User: What is the target, and where does the antibody sit on it?

Expert: It is a non-specific lipid-transfer protein from a flowering plant. The site is mostly helical, with some adjoining loops. All structures and affinity changes here are computed, and none has been tested experimentally.

User: Here is the target: MASLKVTMAFMMLLLLQESEAAISCNDVTKNLMPCVSYLMSGSGKPPSACCDGAKALSLAATSSDDKKAACECIKSVAGNVKYNAKLAEDLPGNCGITLPFSISAGIDCSKIS
And the starting antibody Fv: VH: EVQLVESGGGLVQPGGSLRLSCAASGFTLSNYFMHWVRQAPGKGLEWVAYIFPGINFKSYADSVKGRFTISADTSKNTAYLQMNSLRAEDTAVYYCARVDPVEGDDDDDYGPETIQYWGQGTLVTVSS VL: DIQMTQSPSSLSASVGDRVTITCRASQSIKNYLAWYQQKPGKAPKLLIYSASSLQSGVPSRFSGSRSGTDFTLTISSLQPEDFATYYCQQNKRLPYTFGQGTKVEIK
How do they meet?

Expert: Numbering runs sequentially along each chain; H: and L: mark the antibody's heavy and light chains, and target residues have no prefix. Heavy-chain aromatics cover Met33, Val36, Met40 and Val77, CDR-H3 reaches Ser37 and Tyr38, and the light chain meets Lys30, Met33, Ser48, Ala49 and Asp52. Each mutant is built on, and compared with, the best design so far.

User: What does H:I55R do? H:Ile55, in CDR-H2, lies against Val36, Val77, Asn80 and Val81.

Expert: It is expected to reduce affinity sharply. No reliable pose emerges, perhaps because a charge sits poorly among those valines in this setting.

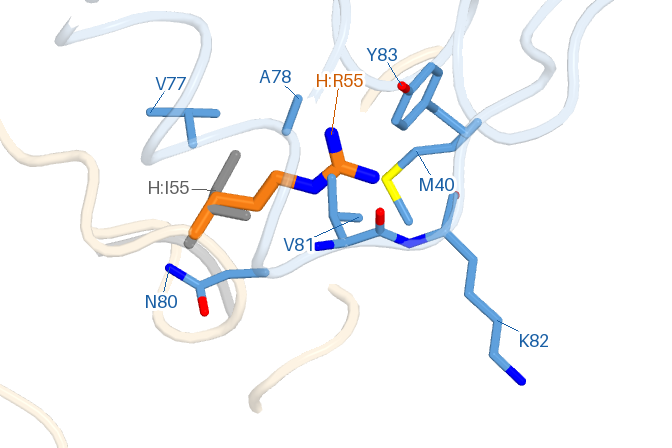
H:I55R overlaid on the earlier pose near Val77, Asn80 and Val81, with the old side chain gray, the new orange and target residues blue. Throughout, dashed lines are the polar contacts of just the one model drawn; the text goes by what most predictions agree on, which may be fewer bonds.

User: And L:Y32S with L:Y96L? L:Tyr32 hydrogen-bonds to the backbone of Ser48 and Ala49, while L:Tyr96 touches Met33.

Expert: This pair is expected to reduce affinity. Neither replacement keeps a steady contact, probably for lack of reach.

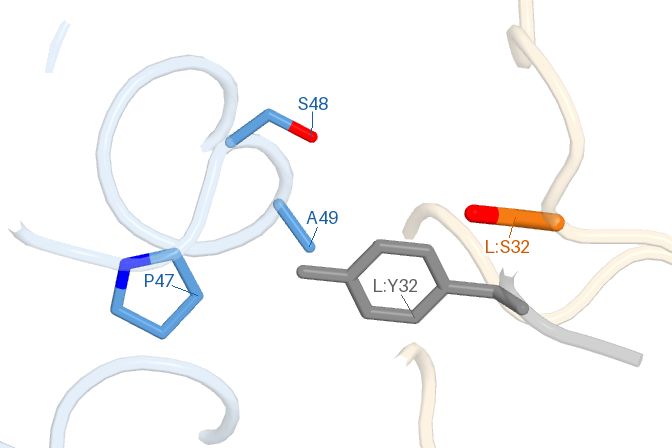
L:Y32S beside Pro47, Ser48 and Ala49.

User: What about H:Y110W with L:Y96S? H:Tyr110, in CDR-H3, rests on Ser37, Tyr38, Gly42 and Pro47.

Expert: Predicted affinity hardly moves, so the starting design stays. Tryptophan covers much the same patch, while serine loses Met33. Either that contact is dispensable or the larger ring compensates.

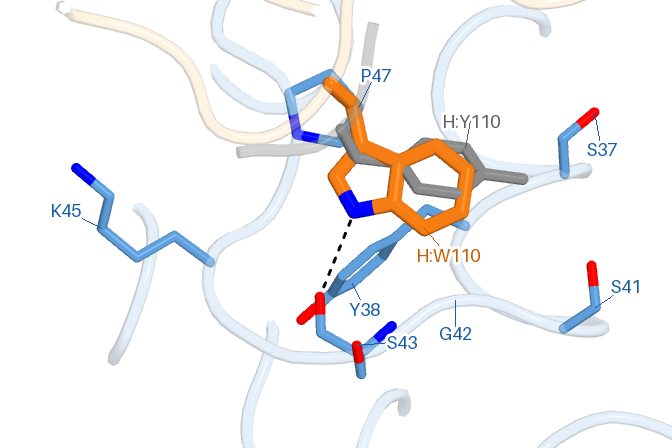
H:Y110W near Tyr38, Gly42 and Pro47.

User: H:Asp108 grazes Ser48, and L:Leu94 leans on Lys30. How do H:D108G and L:L94V fare?

Expert: They are expected to reduce affinity greatly. The complex cannot be modeled confidently; glycine may loosen CDR-H3, or valine may be too short.

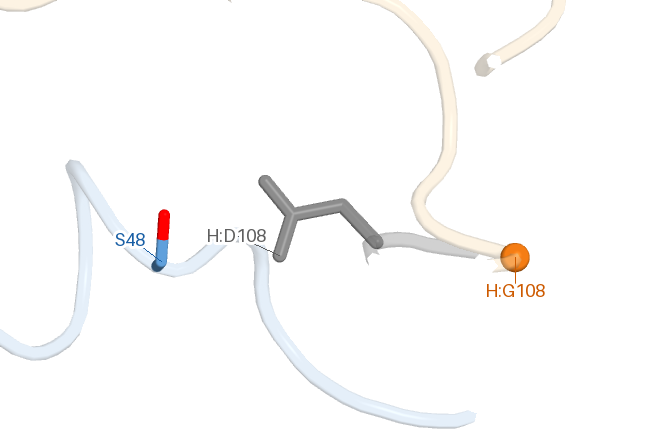
H:D108G overlaid on the earlier pose beside Ser48.

User: What of H:Q116R in CDR-H3 with L:S53T in CDR-L2? Neither original residue steadily touches the target.

Expert: Together they are expected to enhance affinity, and both are kept. The new residues make no steady contact either. Elsewhere, the H:Tyr60 backbone bonds to Lys30 and H:Asp108 meets Pro47, so any benefit is presumably indirect.

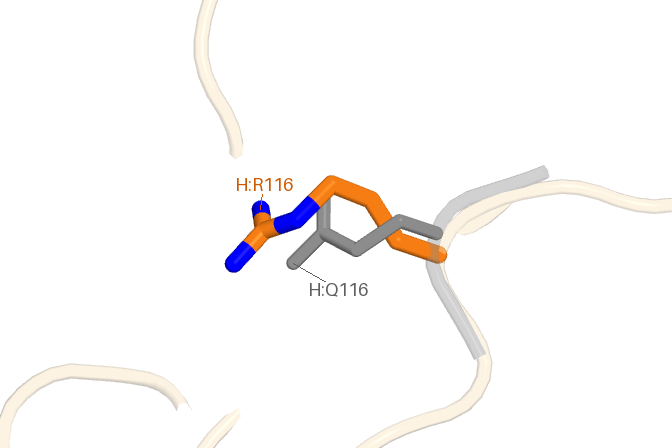
H:Q116R, with no target residue close enough to draw.

User: Take H:F33V with H:Y110R. H:Phe33, in CDR-H1, covers Met33 and Val36; H:Tyr110 now touches Tyr38, Gly42 and Pro47.

Expert: Here the substitutions are expected to reduce affinity severely. There is no dependable pose. Removing two rings from largely nonpolar surfaces is a plausible cause, though their shares are unknown.

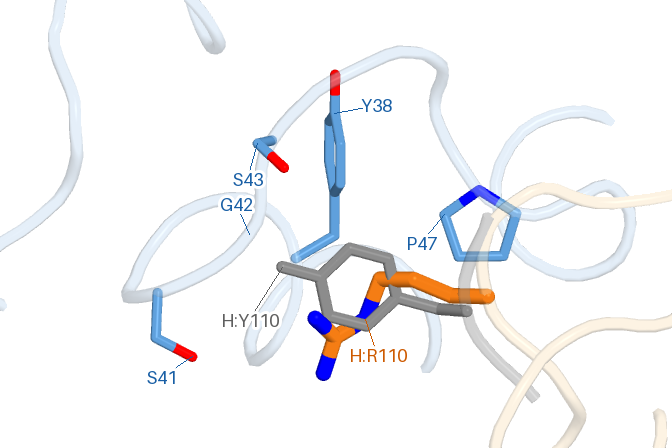
H:Y110R near Tyr38, Gly42 and Pro47.

User: And H:S59A alone? This CDR-H2 serine hydrogen-bonds to Asn26 and sits against Thr29 and Lys30.

Expert: It is expected to enhance affinity and joins the best design so far. Alanine keeps the Thr29 and Lys30 packing, although the Asn26 bonds and the H:Tyr60 bond disappear. Perhaps the hydroxyl's bonds do not repay the cost of shedding water.

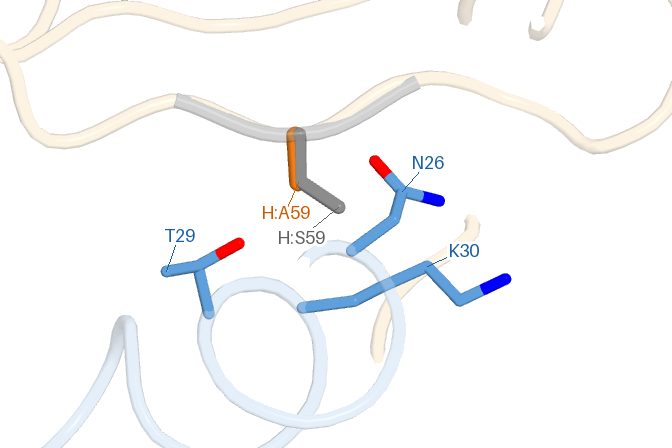
H:S59A beside Asn26, Thr29 and Lys30.

User: Suppose H:A59S reverses that, alongside H:V102E, at a CDR-H3 position with no steady contact?

Expert: That mutant is expected to reduce affinity. The hydrogen bonds return, glutamate finds no partner, and H:Asp108 and L:Lys30 lose contacts with Ser48. This fits a preference for alanine, though glutamate may contribute.

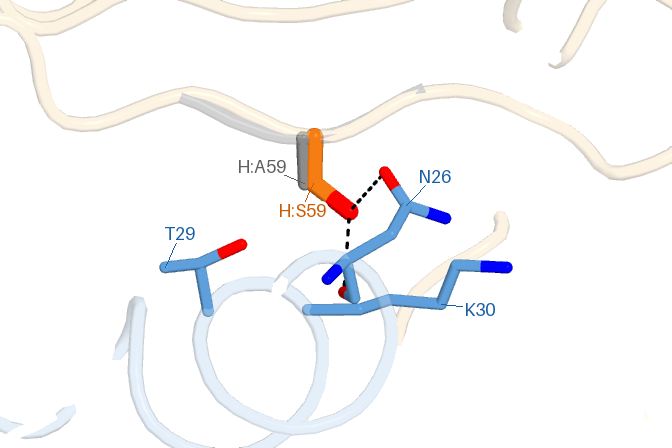
H:A59S beside Asn26, Thr29 and Lys30.

User: How about H:F57L with L:K92D? H:Phe57 touches Thr29, Leu32, Val36 and Val77; L:Lys92 contacts Ser48 and Ala49 and forms a salt bridge with Asp52.

Expert: Affinity is expected to stay about level, and neither is kept. Leucine retains all but Leu32. The new aspartate faces Asp52's like charge, but L:Lys30 takes over the salt bridge, which may offset the repulsion.

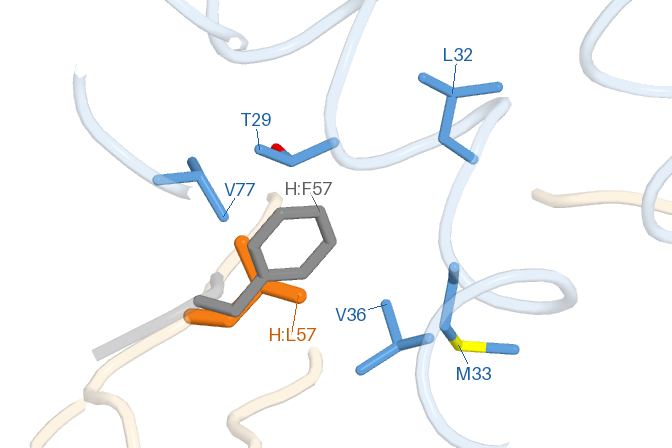
H:F57L among Thr29, Leu32, Val36 and Val77.

User: L:Leu94, in CDR-L3, now touches both Lys30 and Met33. What does L:L94A do?

Expert: This single substitution is expected to reduce affinity markedly. Alanine reaches only Lys30, and L:Lys92 lets go of Ser48. Leucine's bulk probably both covers Met33 and steadies the loop.

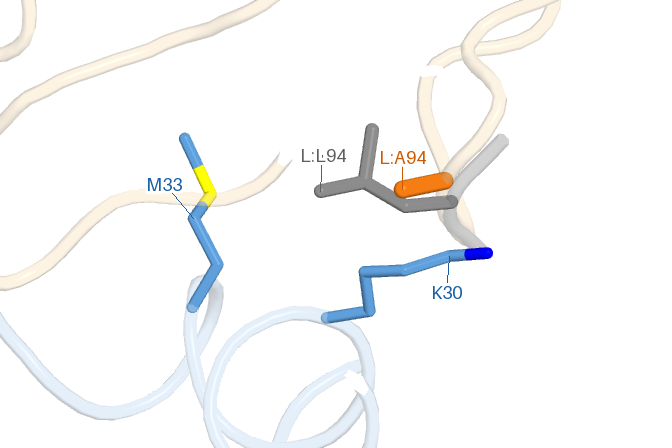
L:L94A beside Lys30 and Met33.

User: What happens with H:D107Y and L:Y96L? H:Asp107 only brushes Lys45, and L:Tyr96 rests on Met33.

Expert: The combination is expected to reduce affinity steeply. No trustworthy pose results, so contacts cannot say which substitution is responsible.

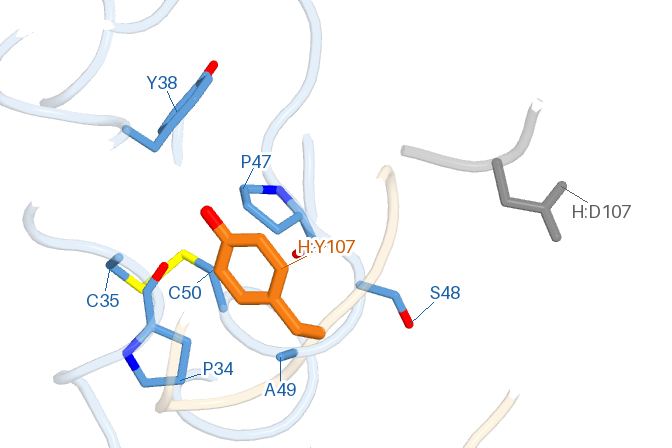
H:D107Y overlaid on the earlier pose near Tyr38, Pro47 and Ser48.

User: And H:D108A? The aspartate now lies against Pro47 and Ser48, bonding to the latter's backbone.

Expert: It is expected to reduce affinity. Alanine merely skims Lys45, Pro46 and Pro47, and L:Tyr96 slips off Met33. The carboxylate likely helps anchor CDR-H3.

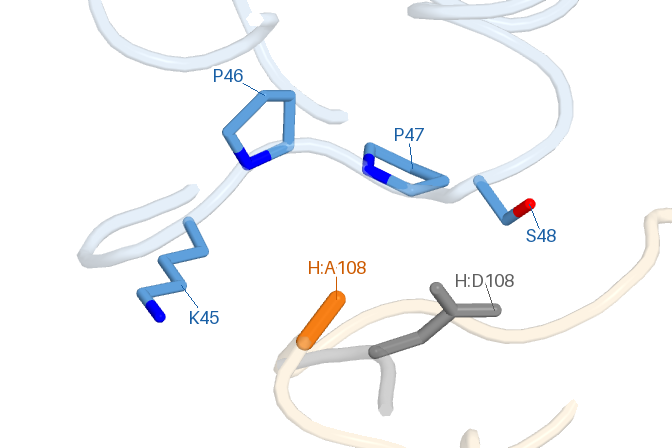
H:D108A near Lys45, Pro47 and Ser48.

User: Consider H:I55E with L:Y32V. H:Ile55 now touches Asn80 and Val81, while L:Tyr32 holds Ser48 and Ala49.

Expert: These are expected to reduce affinity substantially. Both positions lose contact and the antibody shifts. Valine cannot supply tyrosine's hydrogen bonds, and glutamate may suit its surroundings poorly.

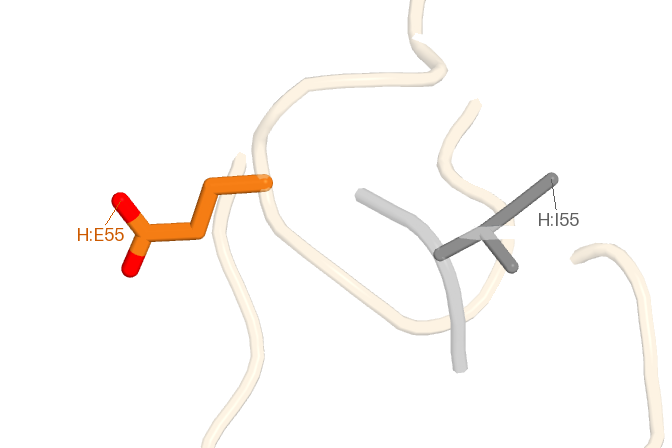
H:I55E, with no target residue close enough to draw.

User: What about H:F57M with L:L94E? The phenylalanine covers Thr29, Leu32, Val36 and Val77, and the leucine Lys30 and Met33.

Expert: A large reduction in affinity is expected. The pose is too uncertain to read. A charge beside Met33 is a plausible culprit, but methionine's effect is not isolated.

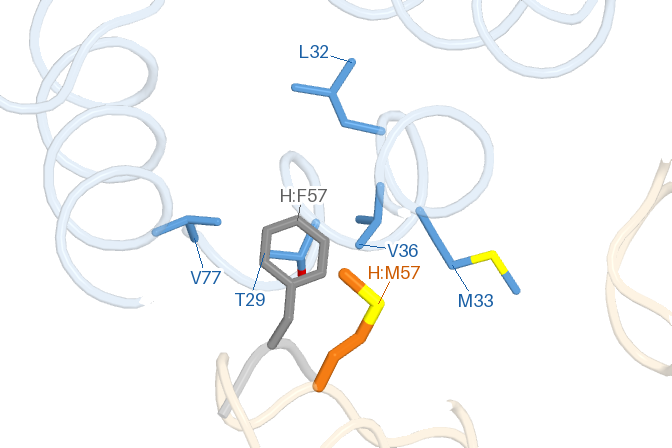
H:F57M among Thr29, Leu32, Val36 and Val77.

User: And H:P53D with H:I55R, both in CDR-H2? H:Pro53 has no steady contact; H:Ile55 touches Asn80 and Val81.

Expert: The pair is expected to enhance affinity, so both carry forward. Arginine packs against Asn80 and bonds to its backbone, aspartate grazes Asn80 and Val81, H:Phe52 regains Val36, and H:Phe57 reaches Val81. H:Asp108 loses Ser48. Since H:I55R alone fares badly in the starting design, aspartate may reshape the loop or balance the charge, although the other retained substitutions could also matter.

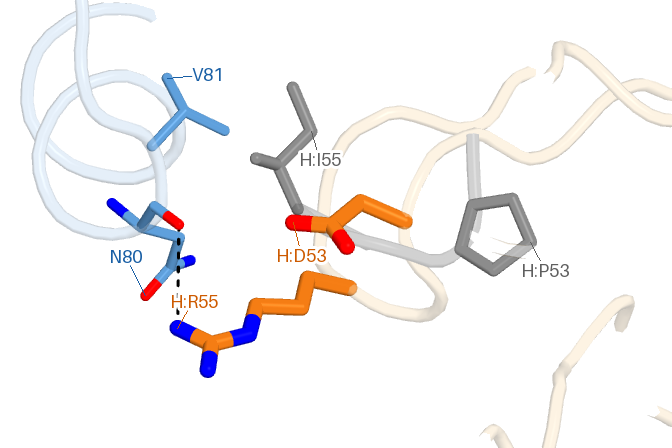
H:P53D and H:I55R beside Asn80 and Val81.

User: How do H:A59H and L:Y96W fare? H:Ala59 sits against Thr29 and Lys30, and L:Tyr96 against Met33.

Expert: They are expected to reduce affinity heavily. Histidine bonds to Asn26 and tryptophan keeps Met33, but H:Arg55 loses its Asn80 bond and H:Phe57 leaves Val81. The extra bulk may displace CDR-H2.

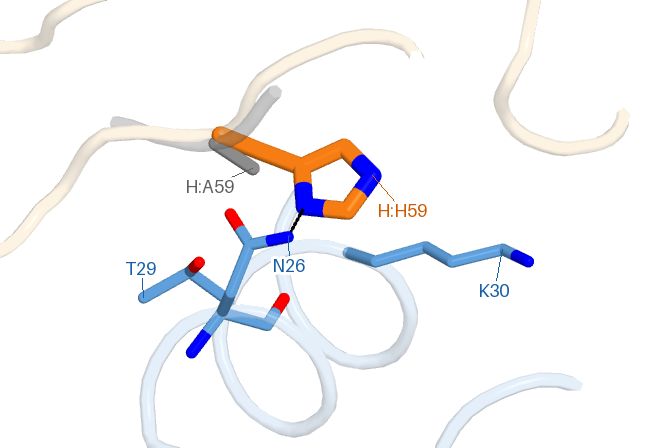
H:A59H beside Asn26, Thr29 and Lys30.

User: Which design is best overall?

Expert: The one carrying H:P53D, H:I55R, H:S59A, H:Q116R and L:S53T. Its interface is confidently modeled, and it is expected to enhance affinity greatly over the start.

Its sequence is: VH: EVQLVESGGGLVQPGGSLRLSCAASGFTLSNYFMHWVRQAPGKGLEWVAYIFDGRNFKAYADSVKGRFTISADTSKNTAYLQMNSLRAEDTAVYYCARVDPVEGDDDDDYGPETIRYWGQGTLVTVSS VL: DIQMTQSPSSLSASVGDRVTITCRASQSIKNYLAWYQQKPGKAPKLLIYSASTLQSGVPSRFSGSRSGTDFTLTISSLQPEDFATYYCQQNKRLPYTFGQGTKVEIK

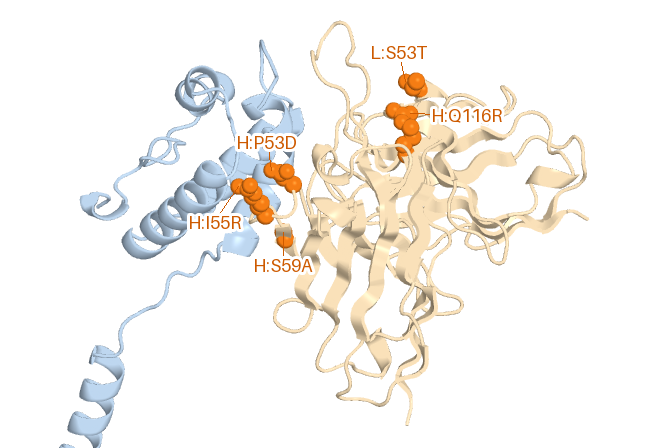
The final complex, target pale blue and antibody pale orange, with side chains that differ from the start as orange spheres.

User: So what does this target want from a binder?

Expert: The predictions favor nonpolar cover over Met33, Val36, Met40 and Val77, supplied by H:Phe33, H:Tyr50, H:Phe52, H:Phe57 and L:Leu94. That leucine has the clearest support, while H:Phe57 may tolerate leucine. They also favor small alanine at H:59 against Thr29 and Lys30, and an aromatic at H:110 over Tyr38 and Pro47.

Around this core, the favored design uses polar contacts: L:Tyr32 to the Ala49 backbone, H:Glu113 to Ser37, a light-chain lysine to Asp52, and H:Arg55, accompanied by H:Asp53, to Asn80.

Avoid shrinking L:Leu94, trimming H:Asp108 or adding H:Arg55 alone to the starting design. On evidence from paired substitutions, also be wary of replacing L:Tyr32, stripping the rings from H:33 and H:110, or enlarging H:59 and L:96 together. Extra hydrogen bonds do not by themselves improve predicted affinity.